Editing a nanobody against a Bacteroidota sensor of ECF-type sigma factor

We begin with a 126-residue nanobody that sits against a largely helical surface of its target, a sensor of ECF-type sigma factor from Bacteroidota. Every structure and binding effect here is computed rather than measured.

Target sequence: MKRFFLTILAAAAFLSTAQSQTVAERLKAIRAEVYTRVLNLTPEEAQNFWPIFNEYVDEKESLQKQLRPEGQIDGMSDAEVEDYIKKYFEVRQKEFDLEKELVQKLRKVLPARKIAKLPKAEREFRESLLKRLQELKERRQQRRGRN

Starting nanobody: QVQLVESGGGLVQAGGSLRLSCAASGNIYSIGVMGWYRQTPGSQRELVATIGSTDDWAAGNTNYVDSVKGRFTISGDNAKNTVYLQMSSLKPEDTAVYYCNLLQIDLTDPKLYDYWGQGTQVTVSS

A model of the two together, with the target as the first chain:
């Protein structure tokens, strides 16, 4: 009874936490799995890598939020379009600068050979996201088919 | 923020062909999967086919349910933001309302977006 009760409480807390987990937290978890595997991070390398890389991701997301969505262009005035074009190139330049800073920080904690695999890790992360979206579509079909 | 408009449905004899189109407009993100579902009266919607990577469908993965493999082909045209379902060797059991669906992730403000079209009727007569 006591062990069974503790198991139920732990499972309920885990399920409650999982149900409240944001998309952002889930994306970070997926990225951590993919990057650790593709870069072959040791536990020590991972401890140093993730604080640096997560800061880069947060800064990049903040920059990308400064751009209005491309789909809004047809509704913009001429003045808004000119501002959009200017902002687009400003954001691209800042993203490039952030990426250079990331590489310089990582050189202190990872071998250059692992740093060179960052584009492959990002590509596999995006592929993993697409696969999970595909699985979500399939799960909706299976749930509906049983009822 | 996203609209999906299906077209190309209609009445066709068994063994015939139809091509469905799903035109997408609005905020289309680089991480997304388009798909077709179908539904008959009294049943739930069921997945038919999917195509991955809304930013490059030529490199995207396609998947099909077993009942349509070899008969249906999903494809996309990124320049037109349109996904197609080419249906061949149609059977009466393919009769349904066909819905286009987009499931996408905004990486800049992490959110999951799920959009549906209004559907297009496909009727296959025996």
């Amino acid at each position: 009874m006591k062990r069974f009760f503790l198991t139920i409480l732990a499972a309920a807390a885990f399920l409650s936490t999982a149900q409240s987990q944001t998309v952002a937290e889930r994306l970070k978890a997926i990225r951590a799995e993919v990057y650790t595997r593709v870069l072959n991070l040791t536990p020590e390398e991972a401890q140093n890598f993730w604080p640096i890389f997560n800061e880069y991701v947060d800064e990049k997301e903040s920059l990308q939020k400064q751009l209005r969505p491309e789909g809004q262009i047809d509704g913009m005035s001429d003045a808004e379009v000119e501002d959009y074009i200017k902002k687009y190139f400003e954001v691209r330049q800042k993203e490039f600068d952030l990426e250079k800073e990331l590489v310089q920080k990582l050189r202190k904690v990872l071998p250059a050979r692992k740093i060179a695999k960052l584009p492959k890790a990002e590509r596999e992360f995006r592929e993993s996201l697409l696969k999970r979206l595909q699985e979500l579509k399939e799960r909706r079909q299976q749930r509906r088919g049983r009822n | 923020q996203v609209q999906l408009v299906e077209s190309g449905g209609g009445l066709v004899q068994a063994g015939g062909s139809l091509r469905l189109s799903c035109a997408a407009s609005g905020n289309i993100y680089s991480i997304g999967v388009m798909g077709w579902y179908r539904q008959t009266p009294g049943s739930q919607r069921e997945l038919v086919a999917t195509i991955g990577s809304t930013d490059d469908w030529a490199a995207g993965n396609t998947n099909y349910v077993d009942s349509v493999k070899g008969r249906f082909t999903i494809s996309g045209d990124n320049a037109k933001n349109t996904v197609y379902l080419q249906m061949s060797s149609l059977k009466p059991e393919d009769t349904a309302v066909y819905y286009c669906n987009l499931l996408q992730i905004d990486l800049t403000d992490p959110k999951l977006y799920d959009y549906w079209g209004q559907g297009t009727q496909v009727t296959v007569s025996s």

Numbering runs sequentially along each chain, without an antibody scheme. The binder's CDR1, CDR2 and part of its framework lie along the target's helical stretch from Arg126 to Arg144. CDR3 shares that surface and also reaches target Val23, Ala24, Leu27, Gln64 and Lys65. Each design edits the best binder so far, which we call the template.

1. The T50Q/P110L/L112W design's predicted affinity sinks far below the template's. In the template, binder Thr50 hydrogen-bonds to target Gln134, and binder Pro110 rests on target Val23, Ala24 and Leu27. The edited binder cannot be placed reliably. All three replacements are larger, so crowding is plausible, but we cannot single one out.

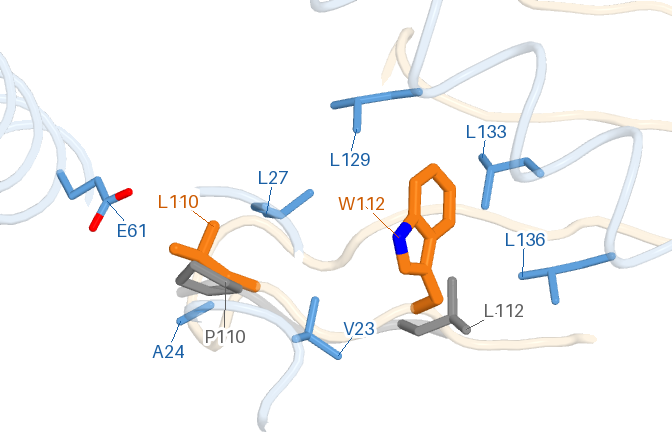
P110L/L112W overlaid on the template's pose near target Val23, Leu27 and Leu133, with old side chains gray, new ones orange and target residues blue. Each close-up shows one of several predicted models, with close polar atoms joined by dashes; the text follows the consensus of the predictions, so the two can differ.

2. For P110V/L112V/D114N, the computed binding verdict is strongly unfavorable. Binder Asp114 loses the charge behind its salt bridge to target Arg140, while CDR3 gives up a rigid proline beside target Leu27. Either could matter, but there is no trustworthy complex to inspect.

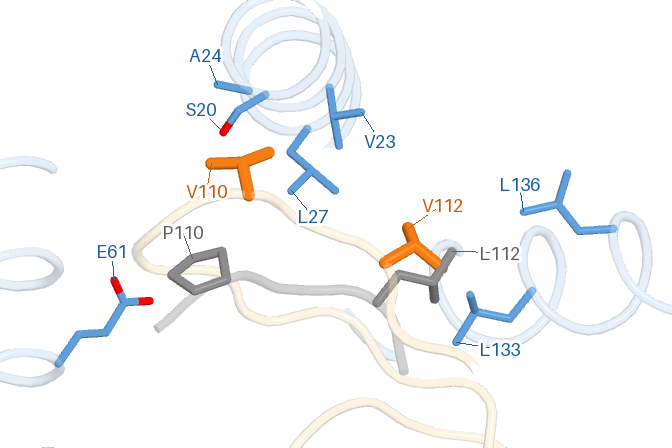
P110V/L112V beside target Val23, Leu27 and Leu136.

3. The model suggests that V33D/T108Q/P110N leaves affinity much lower than before. Binder Val33 originally lies against target Leu133 and Lys137, and binder Pro110 covers a nonpolar patch. Polar replacements may be costly to bury there, although their contacts remain uncertain.

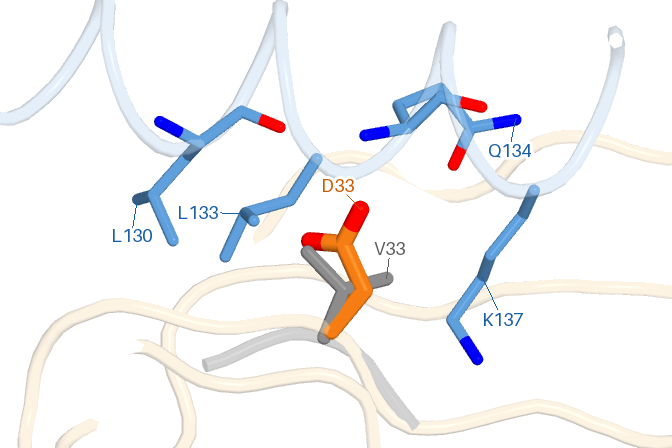
V33D overlaid on the template's pose near target Leu133 and Lys137.

4. Set against the template, I31N/G32L/I105W is far inferior in predicted binding. Binder Ile31 contacts target Arg126 and Leu129, and binder Ile105 sits between target Leu27 and Leu133. No convincing arrangement emerges after the edits, perhaps because one isoleucine turns polar while the other becomes a bulky ring.

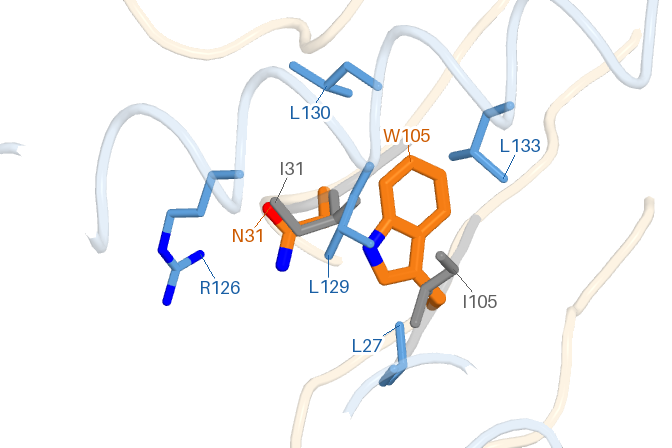
I105W/I31N overlaid on the template's pose near target Leu27, Arg126 and Leu129.

5. Our model estimates that N27F/I31E diminishes binding sharply. These edits replace the CDR1 side chains that touch target Pro69, Arg126 and Leu129, and the binder's placement becomes uncertain. Glutamate might pair with the arginine, but it is probably a poor neighbor for the leucine.

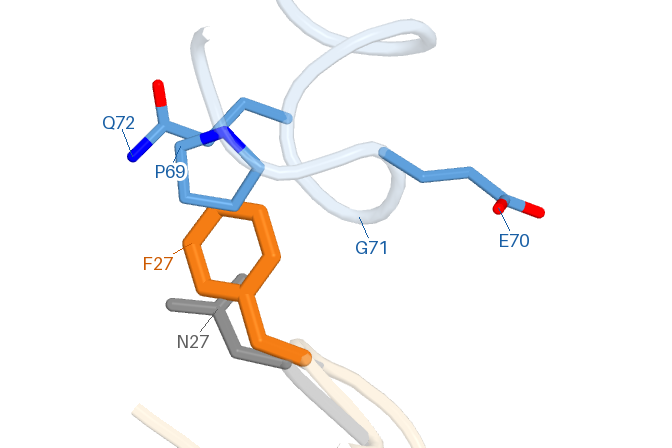
N27F overlaid on the template's pose near target Pro69 and Gln72.

6. The G32K/T108V design's predicted affinity rises above the template's. Binder Val108 keeps threonine's contact with target Gln64 and adds Lys65, plausibly against their hydrocarbon portions. Binder Lys32, like the glycine, only grazes target Leu130 and Leu133. Elsewhere, binder Thr54 settles onto target Arg126, Glu127 and Leu130, while binder Val33 loses a backbone hydrogen bond. We cannot divide the credit, and both edits enter the template.

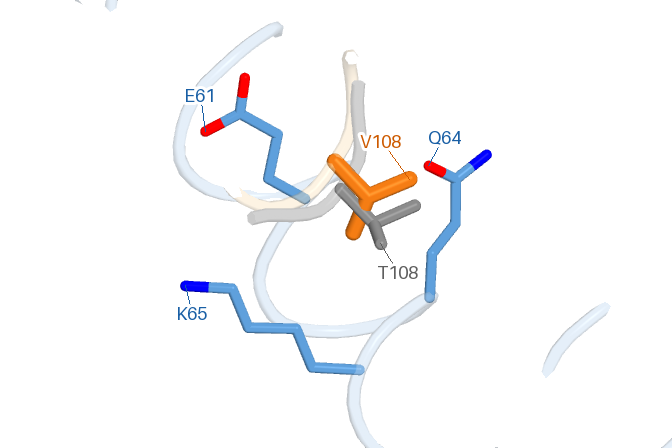
T108V beside target Glu61, Gln64 and Lys65.

7. Looking at G52A/P110K/D114E, the computed binding verdict is neutral. Binder Ala52 gains contact with target Leu130 and Gln134. Binder Lys110 trades target Val23 for a salt bridge to Glu61, and binder Glu114 preserves the bridge to target Arg140. Contacts lost by binder Thr54 and Asp109 may offset the gains, and the template stays.

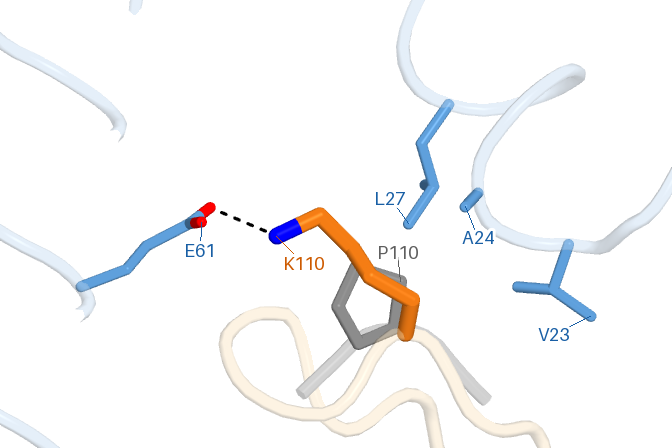
P110K beside target Ala24, Leu27 and Glu61.

8. The model suggests that G52A/T54I leaves affinity about where it was. The new alanine again meets target Leu130 and Gln134, while binder Ile54 touches the same target residues as threonine. Extra hydrocarbon here seems to buy little, and neither edit is kept.

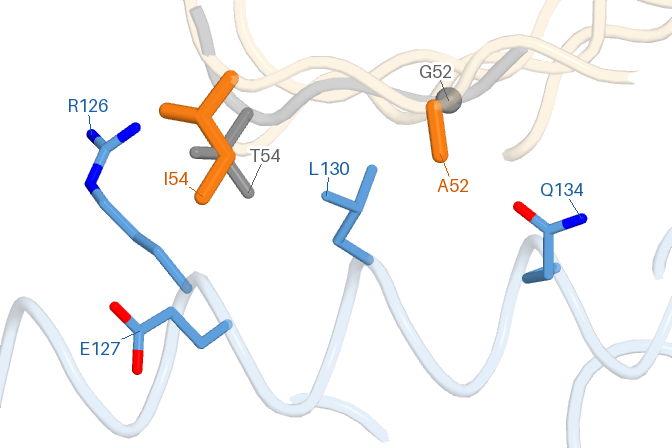
T54I/G52A beside target Arg126, Glu127, Leu130 and Gln134.

9. Compared with the template, K32L/S53W/D114S shows far inferior modelled binding. Binder Lys32 and Ser53 only skim target Leu130, yet that need not mean there is room for tryptophan. Serine also cannot sustain the salt bridge to target Arg140. Without a dependable pose, both explanations remain guesses.

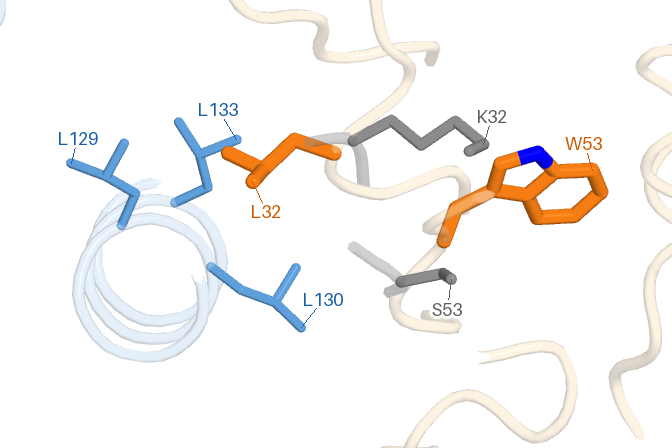
K32L/S53W overlaid on the template's pose near target Leu130 and Leu133.

10. Our model estimates that S53L/P110Y/D114W weakens binding. Binder Tyr110 leaves target Val23 and reaches Lys28, while binder Trp114 leans on target Lys137 in place of the Arg140 salt bridge. The whole binder shifts, gaining some contacts but drawing its Thr54 away from target Arg126 and Glu127. The new packing apparently fails to repay those losses.

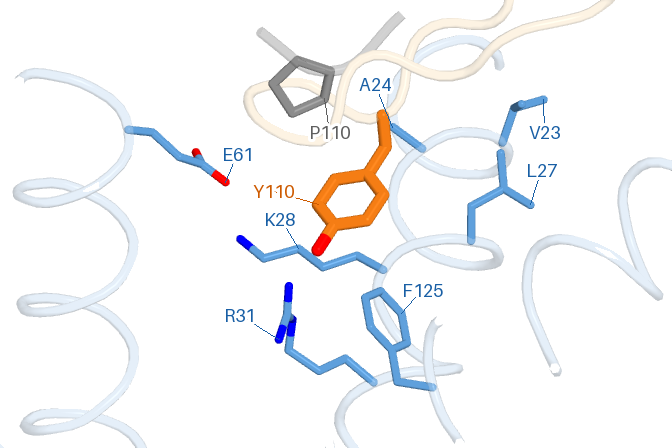
P110Y beside target Ala24, Leu27 and Lys28.

11. The M34Q/L103V/L107Q design's expected affinity falls far below the template's. Shortening binder Leu103 keeps target Lys137 within reach but loses Leu136. Binder Leu107, modelled here against target Phe125, becomes a glutamine with no consistent partner. Reduced hydrophobic contact from CDR3 is a reasonable explanation.

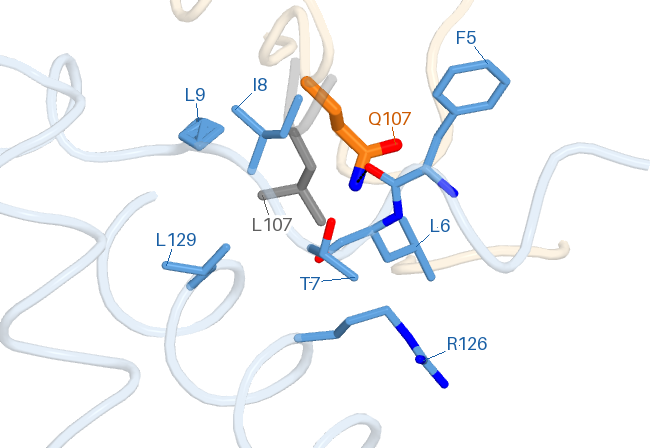
L107Q with target Phe5, Leu6, Arg126 and Leu129.

12. For I31M/V108N/L112Y, the predicted binding verdict is heavily unfavorable. Binder Met31 touches more of the target helix, and binder position 112 moves from target Phe14 to Val23, Leu133 and Leu136. However, binder Asn108 exchanges target Lys65 for Glu61, and binder Ser30 loses its hydrogen bond to target Arg126. These contacts do not readily explain so large a drop.

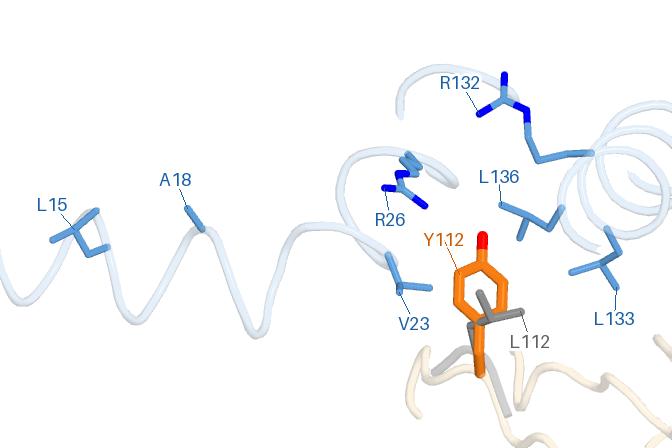
L112Y beside target Val23, Leu133 and Leu136.

13. The model suggests that S53A/P110K/D114E leaves affinity higher than before. Binder Lys110 lies on target Ala24 and Leu27 and pairs with Glu61, while binder Glu114 holds target Arg140. Binder Ala53 hardly contacts the target, but binder Asn61 now meets target Leu130 and forms a backbone hydrogen bond with Gln134. Design 7 differs only in having G52A instead of S53A, so that CDR2 choice appears to matter, perhaps indirectly. All three edits join the template.

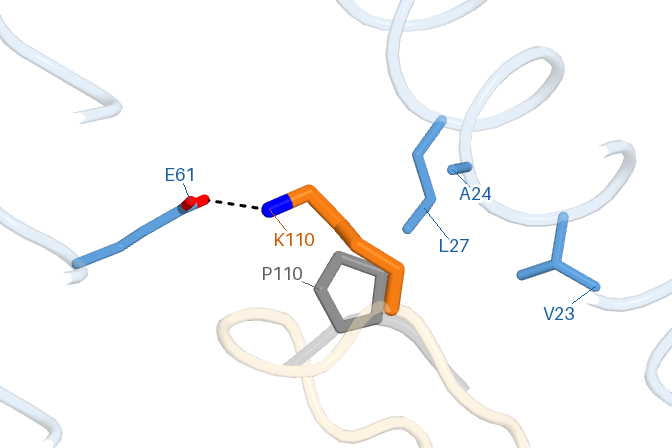
P110K with target Val23, Ala24, Leu27 and Glu61.

14. Set against this new template, I31V/K32D is inferior in computed binding. Both positions keep their target neighbors, but binder Asn27 leaves target Pro69, and binder Ser30 loses its hydrogen bond to target Arg126. This suggests that CDR1 sits less comfortably, even though its Tyr29 now reaches target Gln64.

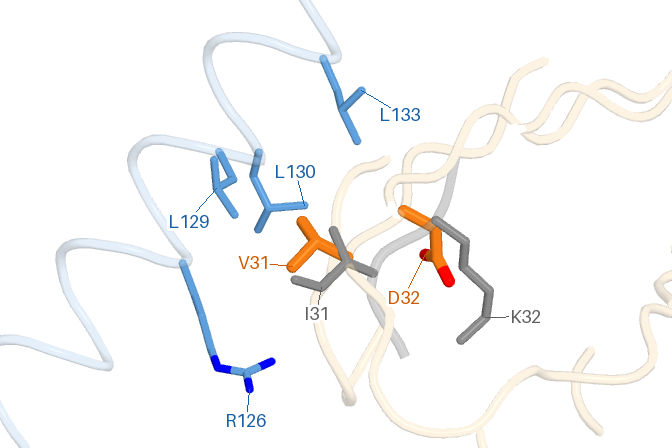
I31V/K32D beside target Arg126, Leu129, Leu130 and Leu133.

15. Our model estimates that L107Y/L112N greatly diminishes binding. Binder position 107 leaves target Leu27 to touch Leu129 and hydrogen-bond with Arg126. Binder Asn112 puts an amide at the edge of target Val23, Leu133 and Leu136. Both changes may suit this nonpolar surface poorly.

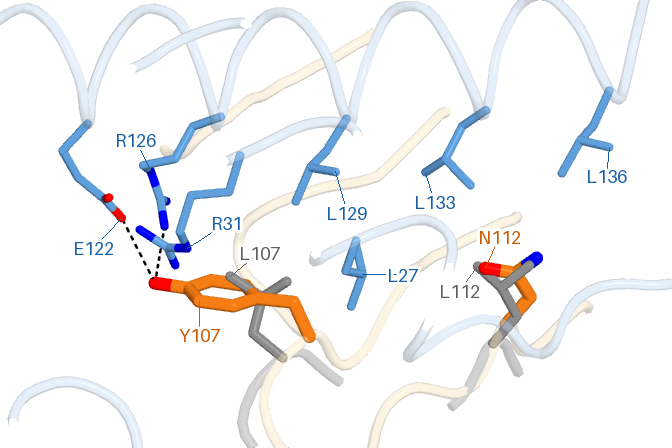
L107Y/L112N beside target Leu27, Arg126 and Leu133.

16. The L107Y/K110R design's predicted affinity drops far below the template's. Binder Arg110 reproduces lysine's contacts, and binder Tyr107 keeps target Leu27 this time while bonding to Arg126. The contacts therefore leave the loss unexplained. The tyrosine, shared with design 15, is a suspect, though it is never tested alone.

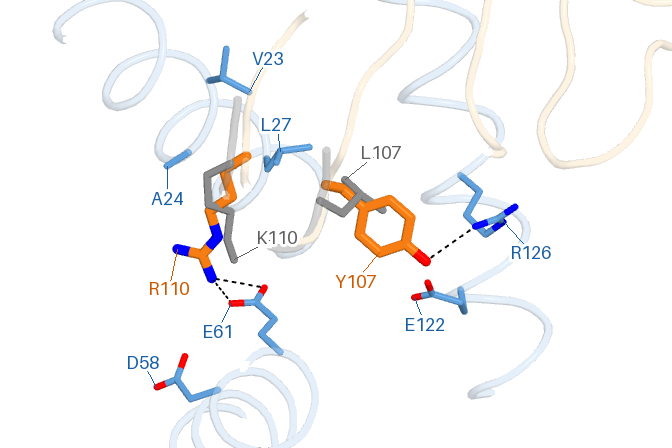
K110R/L107Y beside target Leu27, Glu61 and Arg126.

17. Looking at I105Q/L107A, the modelled binding verdict is strongly unfavorable. In the template, binder Ile105 and Leu107 both press against target Leu27. Making one polar and trimming the other probably dismantles that hydrophobic cluster, and the binder finds no reliable position.

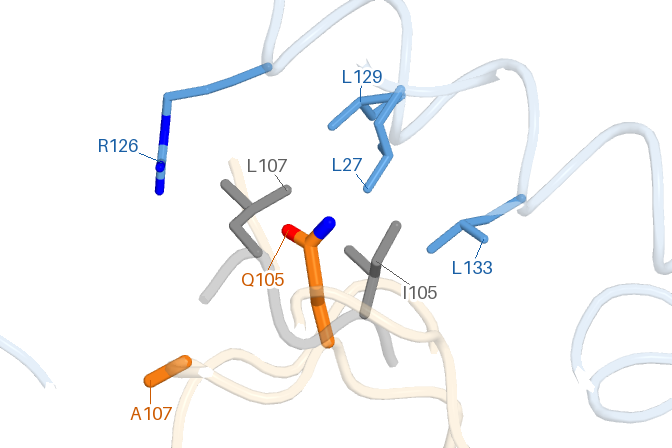
L107A/I105Q overlaid on the template's pose near target Leu27 and Leu129.

18. The model suggests that I31V/L103D leaves affinity roughly unchanged. Binder Val31 keeps isoleucine's partners. Binder Asp103 still touches target Leu133 and Lys137 and adds salt bridges to Lys137 and Arg140, while binder Asn61 loses its contacts. That loss, plus the cost of stripping water from a charge, may cancel the benefit, and the template stays.

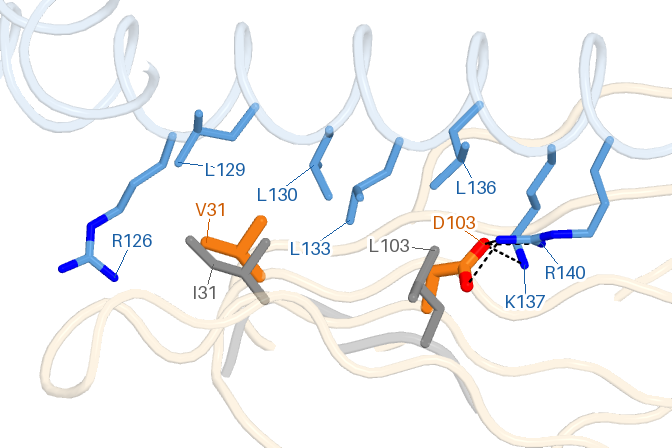
I31V/L103D beside target Leu129, Leu133, Lys137 and Arg140.

The best design overall is design 13, which carries G32K/S53A/T108V/P110K/D114E. Its predicted binding is far better than the starting nanobody's, and its interface is modelled with confidence.

Final sequence: QVQLVESGGGLVQAGGSLRLSCAASGNIYSIKVMGWYRQTPGSQRELVATIGATDDWAAGNTNYVDSVKGRFTISGDNAKNTVYLQMSSLKPEDTAVYYCNLLQIDLVDKKLYEYWGQGTQVTVSS

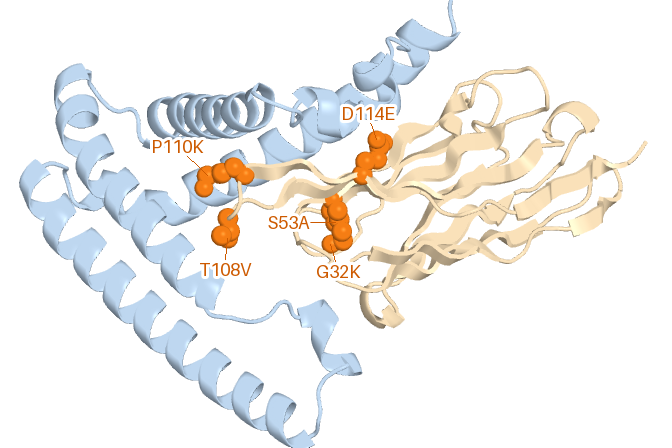
The final complex, with the target pale blue, the binder pale orange and side chains that differ from the start as orange spheres.

So what does this target want? The predictions favor aliphatic side chains against its leucines: binder Ile105 and Leu107 on target Leu27, and binder Ile31 and Val33 along target Leu129, Leu130 and Leu133. Around that core, they favor binder Val108 against target Gln64 and Lys65, an acid at binder 114 facing target Arg140, and proline or lysine at binder 110, with lysine also reaching target Glu61. Binder Ser30 and Asn101 supply hydrogen bonds to target Arg126 and Lys137, respectively. Binder Lys32 and Ala53 belong to the preferred combination despite little direct contact, and binder 103 accepts leucine or, alongside I31V, aspartate.

The predictions disfavor designs that put polar residues at binder 31, 33, 105 or 107, remove the charge at 114, or bring large aromatic rings into these loops. Because the edits always come in groups, each of these preferences is an inference from combinations.